# A nanobody against a helix and strand surface of tropinone reductase

The surface covered by this nanobody (VHH) lay on tropinone reductase from flowering plants, where a helix turned through a short loop into an exposed strand. A neighboring strand and a second helix completed the site, which offered small side chains, accessible backbone and some hydrophobic surface.

Target sequence: MAKEESSNPKSRWSLTGMTALVTGGTRGIGHAIVEELATLGATVYTCSRNEAELNRCLQGWAAKGFSVSGSVCDASSRPQREQLFDKVSSLFNGKLNILVSYPLICTLCIGFYTLGMHL

Starting nanobody: QLQLVESGGGLVQAGGSLRLSCTASGSGFFMGWFRQGPGKEREFVAYIDLINDNTYYADSVKGRFTISRDNAKNTLYLQMNSLKSEDTAVYYCAAHGGYDGGNARVWGKGTRVTVSS

All structures and outcomes described here were computed, and none was measured in an experiment. Residues are numbered sequentially along each chain, not by an antibody scheme. Target residues are always identified as such, and all others belong to the binder.

## The central strand and its flanking helices

Step 1 combined F30L in CDR1 with G98P in CDR3. F30 had rested on target T43, S67, V68 and S69, while G98 had no lasting contact. Predicted binding held roughly steady, and the starting design was kept. L30 retained target S67 and V68, P98 grazed target G17 and T43, and F29 lost target L91. Leucine apparently covered enough of the strand in this setting.

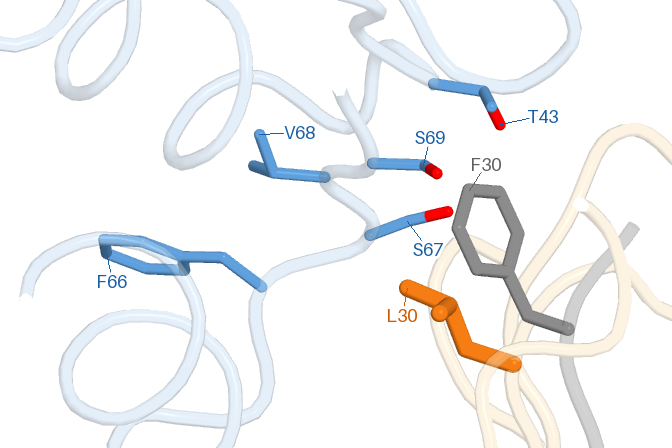
F30L beside target T43 and F66 to S69, with the old side chain in gray, the new one in orange and target residues in blue. Only one of the repeated predictions is pictured each time, with dashes for its possible hydrogen bonds; the discussion ignores those that don't recur across predictions.

Step 2 paired F29L with Y56W. F29 had lain against target L91 and F92, and Y56 against L58 and Q59 on the target helix. With these mutations the predicted affinity rose, and the variant became the best design so far. L29 only brushed target T43, but W56 spread across target N55, L58, Q59 and A62. Y47 gained a hydrogen bond to the backbone of target F66, and N52 gained bonds to target Y45 and S69. The broader ring or a slight reseating of the binder may have helped, though neither mutation was tested alone.

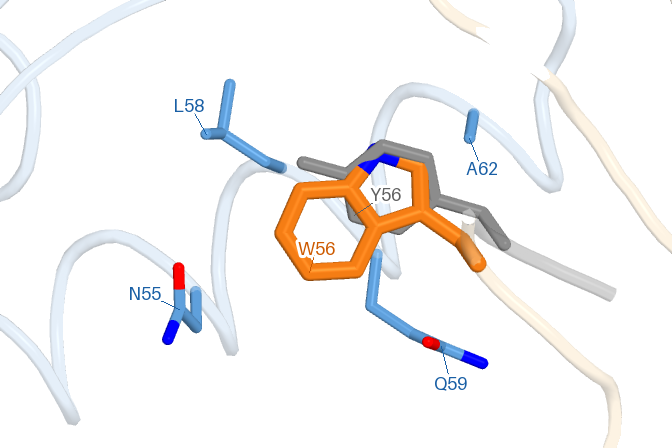
Y56W beside target N55, L58, Q59 and A62.

Step 3 tried F30L with Y99H. F30 had covered target S67 to S69, and Y99 had skimmed target L91 and N93. In the modelled complex, this variant bound far less favorably than the best design so far. It had no reliable placement, so no new contacts could be read. Since F30L had been tolerated earlier, the cause may have been H99 or the different residues around L30.

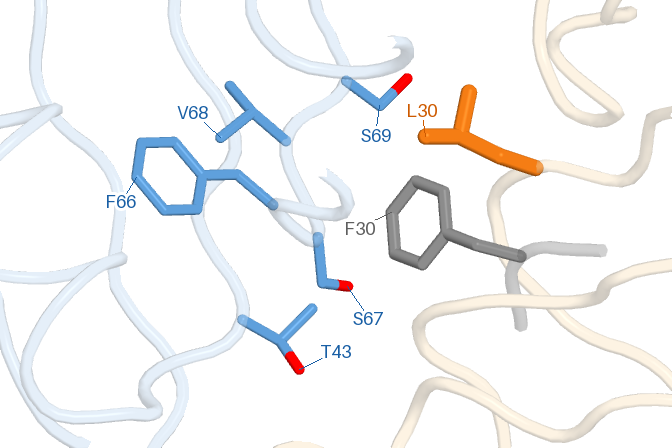
F30L with target T43 and F66 to S69.

Step 4 made W56Y, G97S and Y99G. W56 had spanned the target helix from N55 to A62, G97 had grazed target T43 and S67, and Y99 had lightly met target L91 and N93. Predicted binding deteriorated sharply, with no dependable pose. A smaller ring could have reduced helix coverage, and serine could have crowded a place where glycine sat close to the target, but this step did not separate the effects.

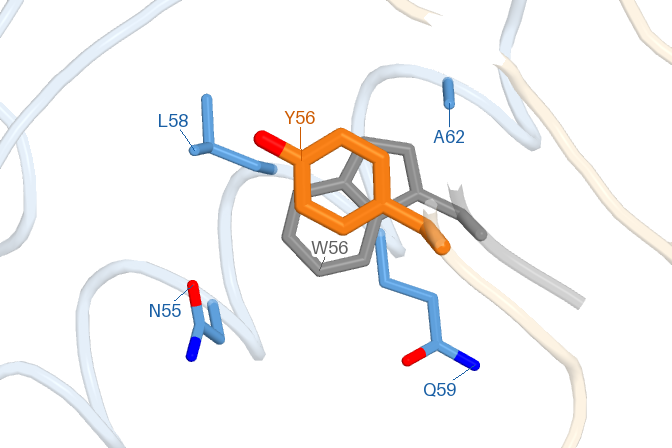
W56Y against target N55, L58, Q59 and A62.

## The strand face, CDR2 and the rim

Step 5 brought together N52D, Y99S and N103G. N52 in CDR2 had hydrogen bonded to target Y45, S69 and the backbone of G70. Y99 had marginal contact with target L91 and N93, as N103 did with target T16. The computed affinity fell steeply, and the binder's position became uncertain. Aspartate lacks the amide hydrogen bond donor of asparagine and would have added a negative charge near D49, making N52D a plausible but unproven cause.

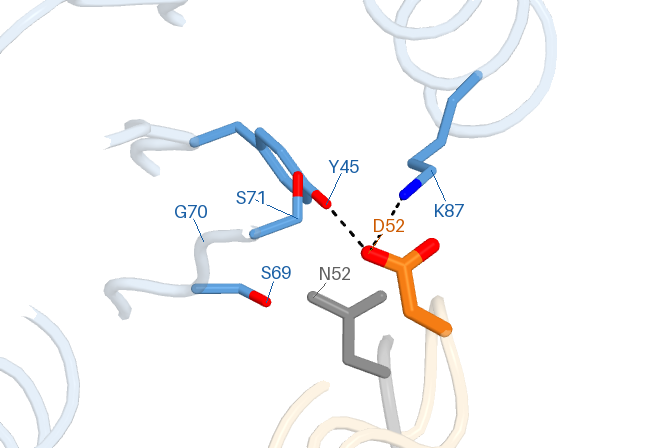
N52D among target Y45, S69, G70, S71 and K87.

Step 6 combined F30S and Y99M, replacing the ring on target S67 to S69 and the ring at the fringe of target L91 and N93. The variant was predicted to bind far less favorably than the best design so far and could not be placed reliably. Serine would have left most of the space under phenylalanine empty, although a contribution from M99 could not be excluded.

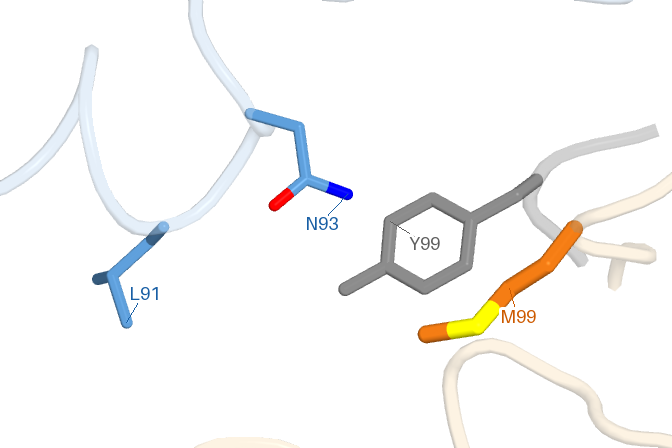
Y99M near target L91 and N93, with the variant superimposed on the earlier design's pose.

Step 7 introduced L29T and I51Q. L29 had only brushed target T43, whereas I51 had nestled against target Y45, S69 and L91. Modelled binding deteriorated greatly, leaving no trustworthy pose. Both mutations made a hydrophobic side chain more polar, and glutamine probably suited the tyrosine and leucine surface poorly, since burying an amide without partners is costly.

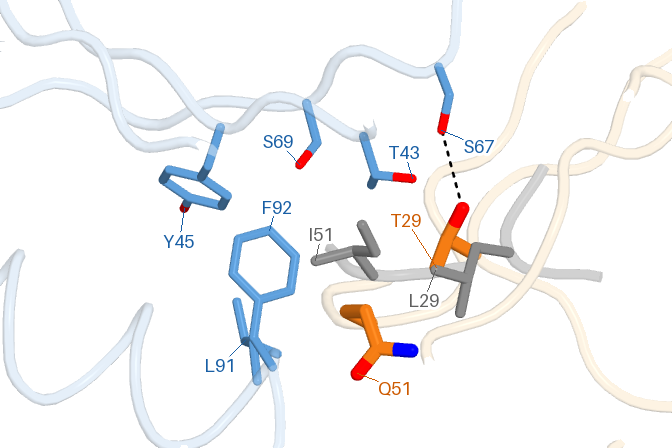
I51Q and L29T with target T43, Y45, S67, S69, L91 and F92.

## The loop between helix and strand

Step 8 made Y47F and R105F. The framework residue Y47 had leaned on target A62 and hydrogen bonded to the backbone of target F66, while R105 had lain against target G65. With this pair the predicted affinity dropped a long way, and no clear binding geometry emerged. F47 lacked the hydroxyl for that backbone bond, and F105 put a rigid ring beside a loop rich in polar backbone groups. Either could have been responsible.

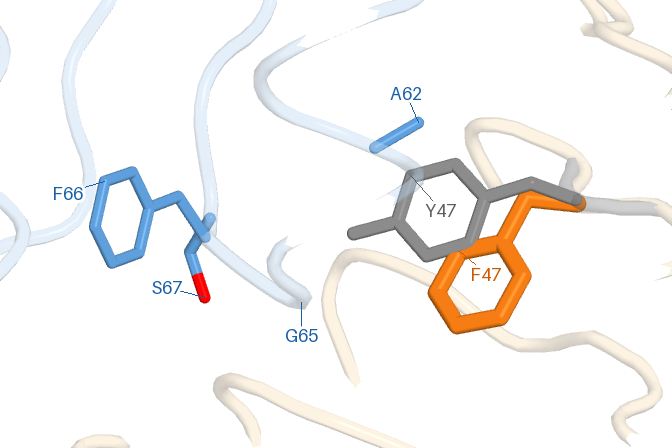
Y47F near target A62, G65, F66 and S67, with the variant overlaid on the earlier design's pose.

Step 9 paired F30W with H96T. F30 had covered target S67 to S69, and H96 had touched target S67 while hydrogen bonding to it and to the backbone of target G65. In the computed complex, the variant bound far less favorably than the best design so far, without a settled pose. Tryptophan may have been too bulky for the strand face, and threonine too short to bridge the loop.

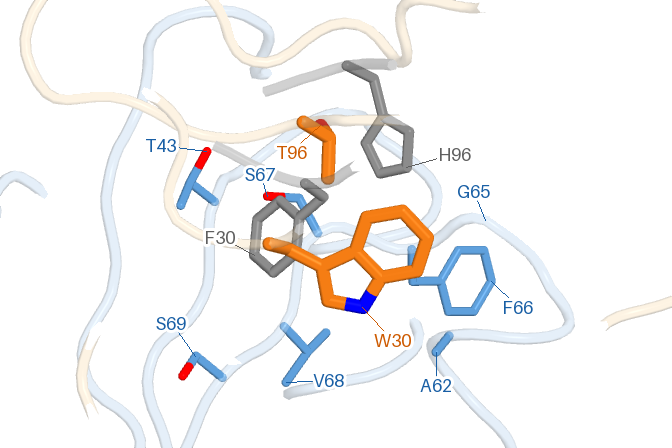
F30W and H96T with target T43, A62 and G65 to S69.

## CDR3 and the contacts on either side

Step 10 made Y99G and N103G in CDR3. Both old residues had been peripheral, Y99 by target L91 and N93, and N103 by target T16. Predicted binding improved, and both mutations were carried forward alongside L29 and W56. G99 stayed in faint contact with the same residues, G103 grazed target T16 and G17, and the backbone of G101 gained a hydrogen bond to target T43. Glycine allows backbone angles that other residues disfavor, which may have let the loop settle closer.

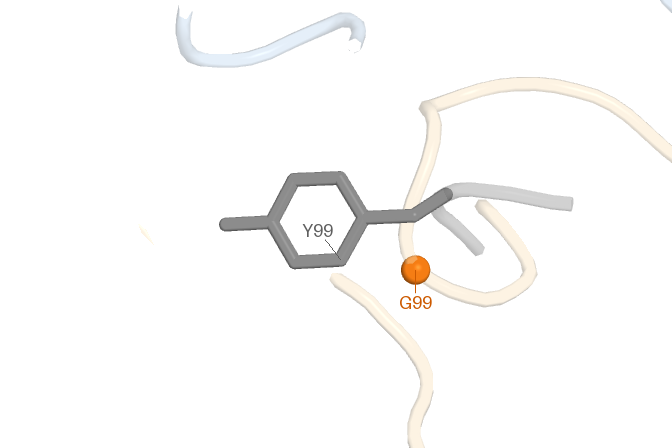
Y99G, with the earlier binder superimposed on the variant's pose and no target residue near enough to draw.

Step 11 tried W56Y with G103N. W56 had covered target N55, L58, Q59 and A62, and G103 had skimmed target T16 and G17. The modelled affinity fell by a large margin. Y56 kept the helix contacts except target N55, and N103 remained near target T16 and G17, but the hydrogen bonds from G101 to target T43 and from N52 to target Y45 disappeared. The G101 bond was lost with G99 still present, hinting that it depended on G103. This variant also differed from that of step 4 only by having glycine at 97, and it retained a pose, which suggested that serine there had been disruptive.

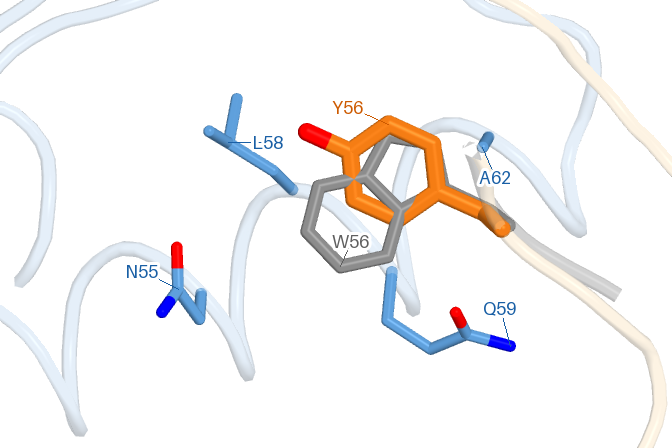
W56Y alongside target N55, L58, Q59 and A62.

Step 12 combined F30N, I51V and H96L. F30 had rested on target T43 and S67 to S69, I51 on target L91, and H96 on target T43 and S67, with a hydrogen bond to the latter. The variant was computed to bind far less favorably than the best design so far, and its placement was unreliable. It reduced hydrophobic bulk at 30 and 51 and removed a polar group at 96, probably weakening adjoining parts of the interface together.

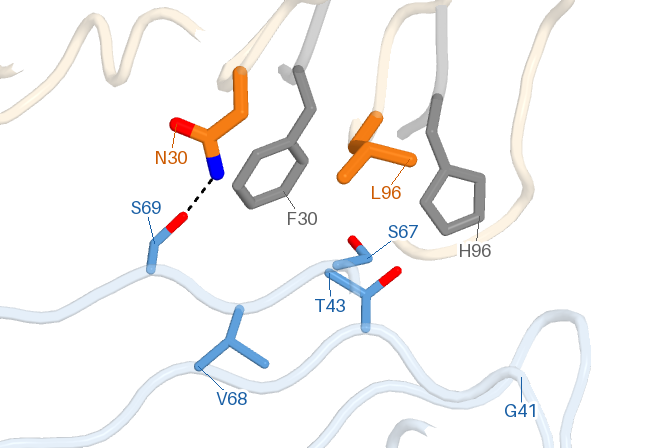
H96L and F30N with target G41, T43 and S67 to S69.

Step 13 made H96T and G101L. H96 had contacted target T43 and bonded to target S67, and the G101 backbone had bonded to target T43. Predicted binding deteriorated, though less drastically than in the previous step, and the binder shifted. T96 still hydrogen bonded to target S67 but lacked the packing of the histidine ring. L101 found no stable contact, and F30 lost target T43. Either the missing ring or a less pliable loop could have explained the decline.

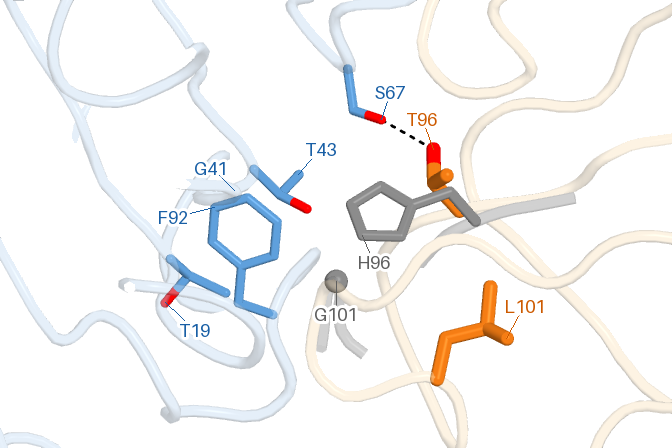
H96T and G101L with target T19, G41, T43, S67 and F92.

## Polar contacts along the loop and strand

Step 14 introduced Y47F, D49L and R105S. Y47 had touched target A62 and bonded to the backbone of target F66, D49 had bonded to target S69, and R105 to target S67 and the backbone of target G65. With these mutations the expected affinity plunged, and no credible pose remained. Each removed a side chain group used in hydrogen bonding, so the likely cost was a stretch of polar target surface left without partners.

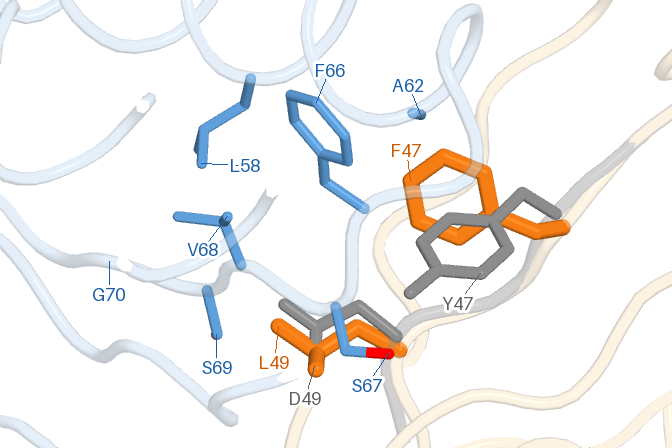
Y47F and D49L near target L58, A62 and F66 to G70, with the variant placed on the earlier design's pose.

Step 15 combined I51L, D100S and R105G. I51 had met target L91, D100 had met target N93, and R105 had bonded to target S67 and the backbone of target G65. In the model, the variant bound far less favorably than the best design so far and had no well-defined position. Leucine preserved hydrophobicity but changed the branching, while glycine removed the arginine's reach altogether. The loss could not be assigned to any one mutation.

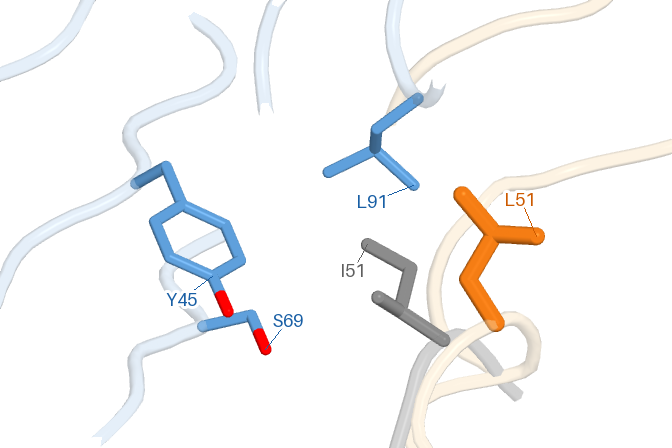
I51L beside target Y45, S69 and L91.

## The helix face and CDR1

Step 16 made G28V, W56Y and G99Y. G28 had no persistent contact, W56 had covered target N55, L58, Q59 and A62, and G99 had grazed target L91 and N93. Computed binding improved, and this became the best design so far. Neither V28 nor Y99 held a steady contact, and Y56 gave up target N55. Y47 gained packing and a backbone hydrogen bond at target G65, and I51 reached target S69. Meanwhile L29 lost target F92, F30 lost target T43, and H96 lost its bond to target S67. These exchanges did not clearly explain the gain, although valine may have steadied CDR1.

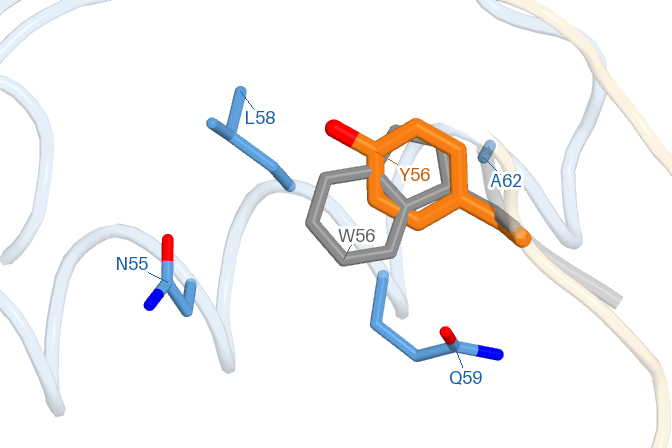
W56Y facing target N55, L58, Q59 and A62.

## The strand around target S69

Step 17 paired F30N with N52G. F30 had lain across target S67 to S69, and N52 had bonded to target S69 and the backbone of target G70. The predicted affinity fell heavily, and the complex had no dependable arrangement. Removing both the ring and the neighboring amide at 52 probably left too little hold on the strand.

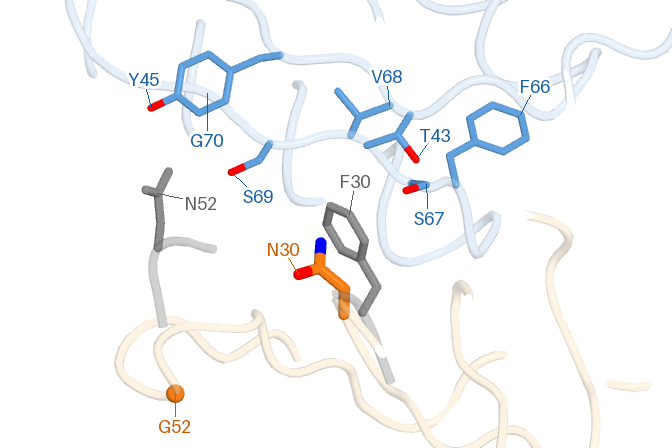
F30N and N52G near target T43, Y45 and F66 to G70, with the variant superimposed on the earlier design's pose.

Step 18 tried F30L with D49T. F30 had covered target S67 to S69, and D49 had both touched and hydrogen bonded to target S69. The variant was modelled as binding far less favorably than the best design so far, with no reliable pose. Threonine can form hydrogen bonds, but its hydroxyl may not have reached as far as the carboxylate, and leucine offered less covering surface nearby.

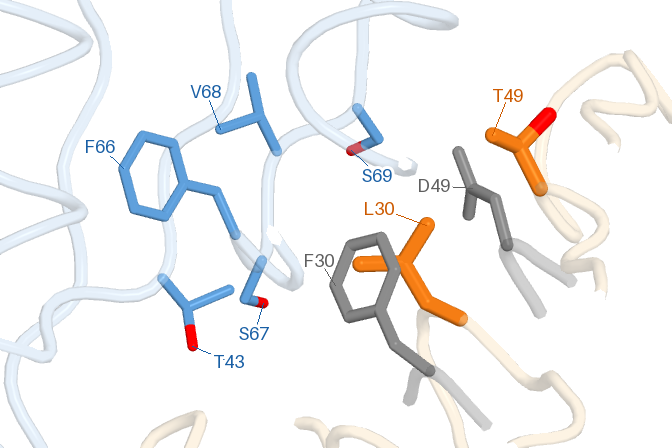
F30L and D49T with target T43 and F66 to S69.

Step 19 combined F30L, N52D and Y99S. F30 had rested on target S67 to S69, N52 had bonded to target S69 and the backbone of target G70, and Y99 had no regular partner. Predicted binding deteriorated severely, and the binder could not be positioned with confidence. As in step 5, the lost amide donor was a reasonable suspect, but Y99S accompanied N52D both times.

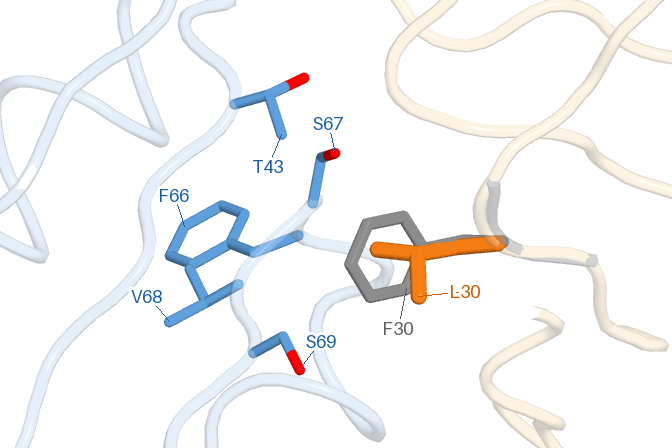
F30L near target T43 and F66 to S69, with the variant overlaid on the earlier design's pose.

## The interface as a whole

The best design overall came from step 16: QLQLVESGGGLVQAGGSLRLSCTASGSVLFMGWFRQGPGKEREFVAYIDLINDNTYYADSVKGRFTISRDNAKNTLYLQMNSLKSEDTAVYYCAAHGGYDGGGARVWGKGTRVTVSS

It differed from the start by G28V, F29L and N103G, since positions 56 and 99 had returned to tyrosine. It was predicted to bind far better than the start, with a confidently modelled interface that included backbone hydrogen bonds from Y57 to target Q59 and from G102 to the backbone of target G17. None of the mutated residues was a main contact, suggesting that they acted through loop shape and seating.

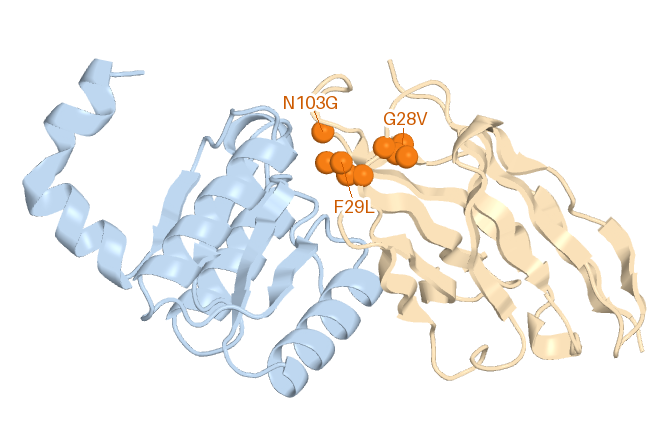
The whole final complex, with the target in pale blue, the binder in pale orange and side chains that differ from the start as orange spheres.

On the target strand, the predictions favored phenylalanine at 30 over target S67 to S69, isoleucine at 51 against target Y45 and L91, and the hydrogen bonding side chains D49 and N52 around target S69 and G70. At the target loop, they favored the hydroxyl of Y47 and the polar ring of H96. On the target helix, they favored aromatic cover from F44 and position 56, where tyrosine and tryptophan each appeared in an improved design. Glycines at 97, 101 and 103 seemed to suit the close approach of CDR3.

The predictions disfavored variants that put polar residues at 30 or 51 or tryptophan at 30, or that replaced Y47, D49, N52, H96 or R105. Leucine at 30 was tolerated only in the starting background with G98P. Because these mutations all came in combinations, the warnings apply most firmly to those combinations. The predicted gains came from keeping the central packing and hydrogen bonding residues while varying the positions around them.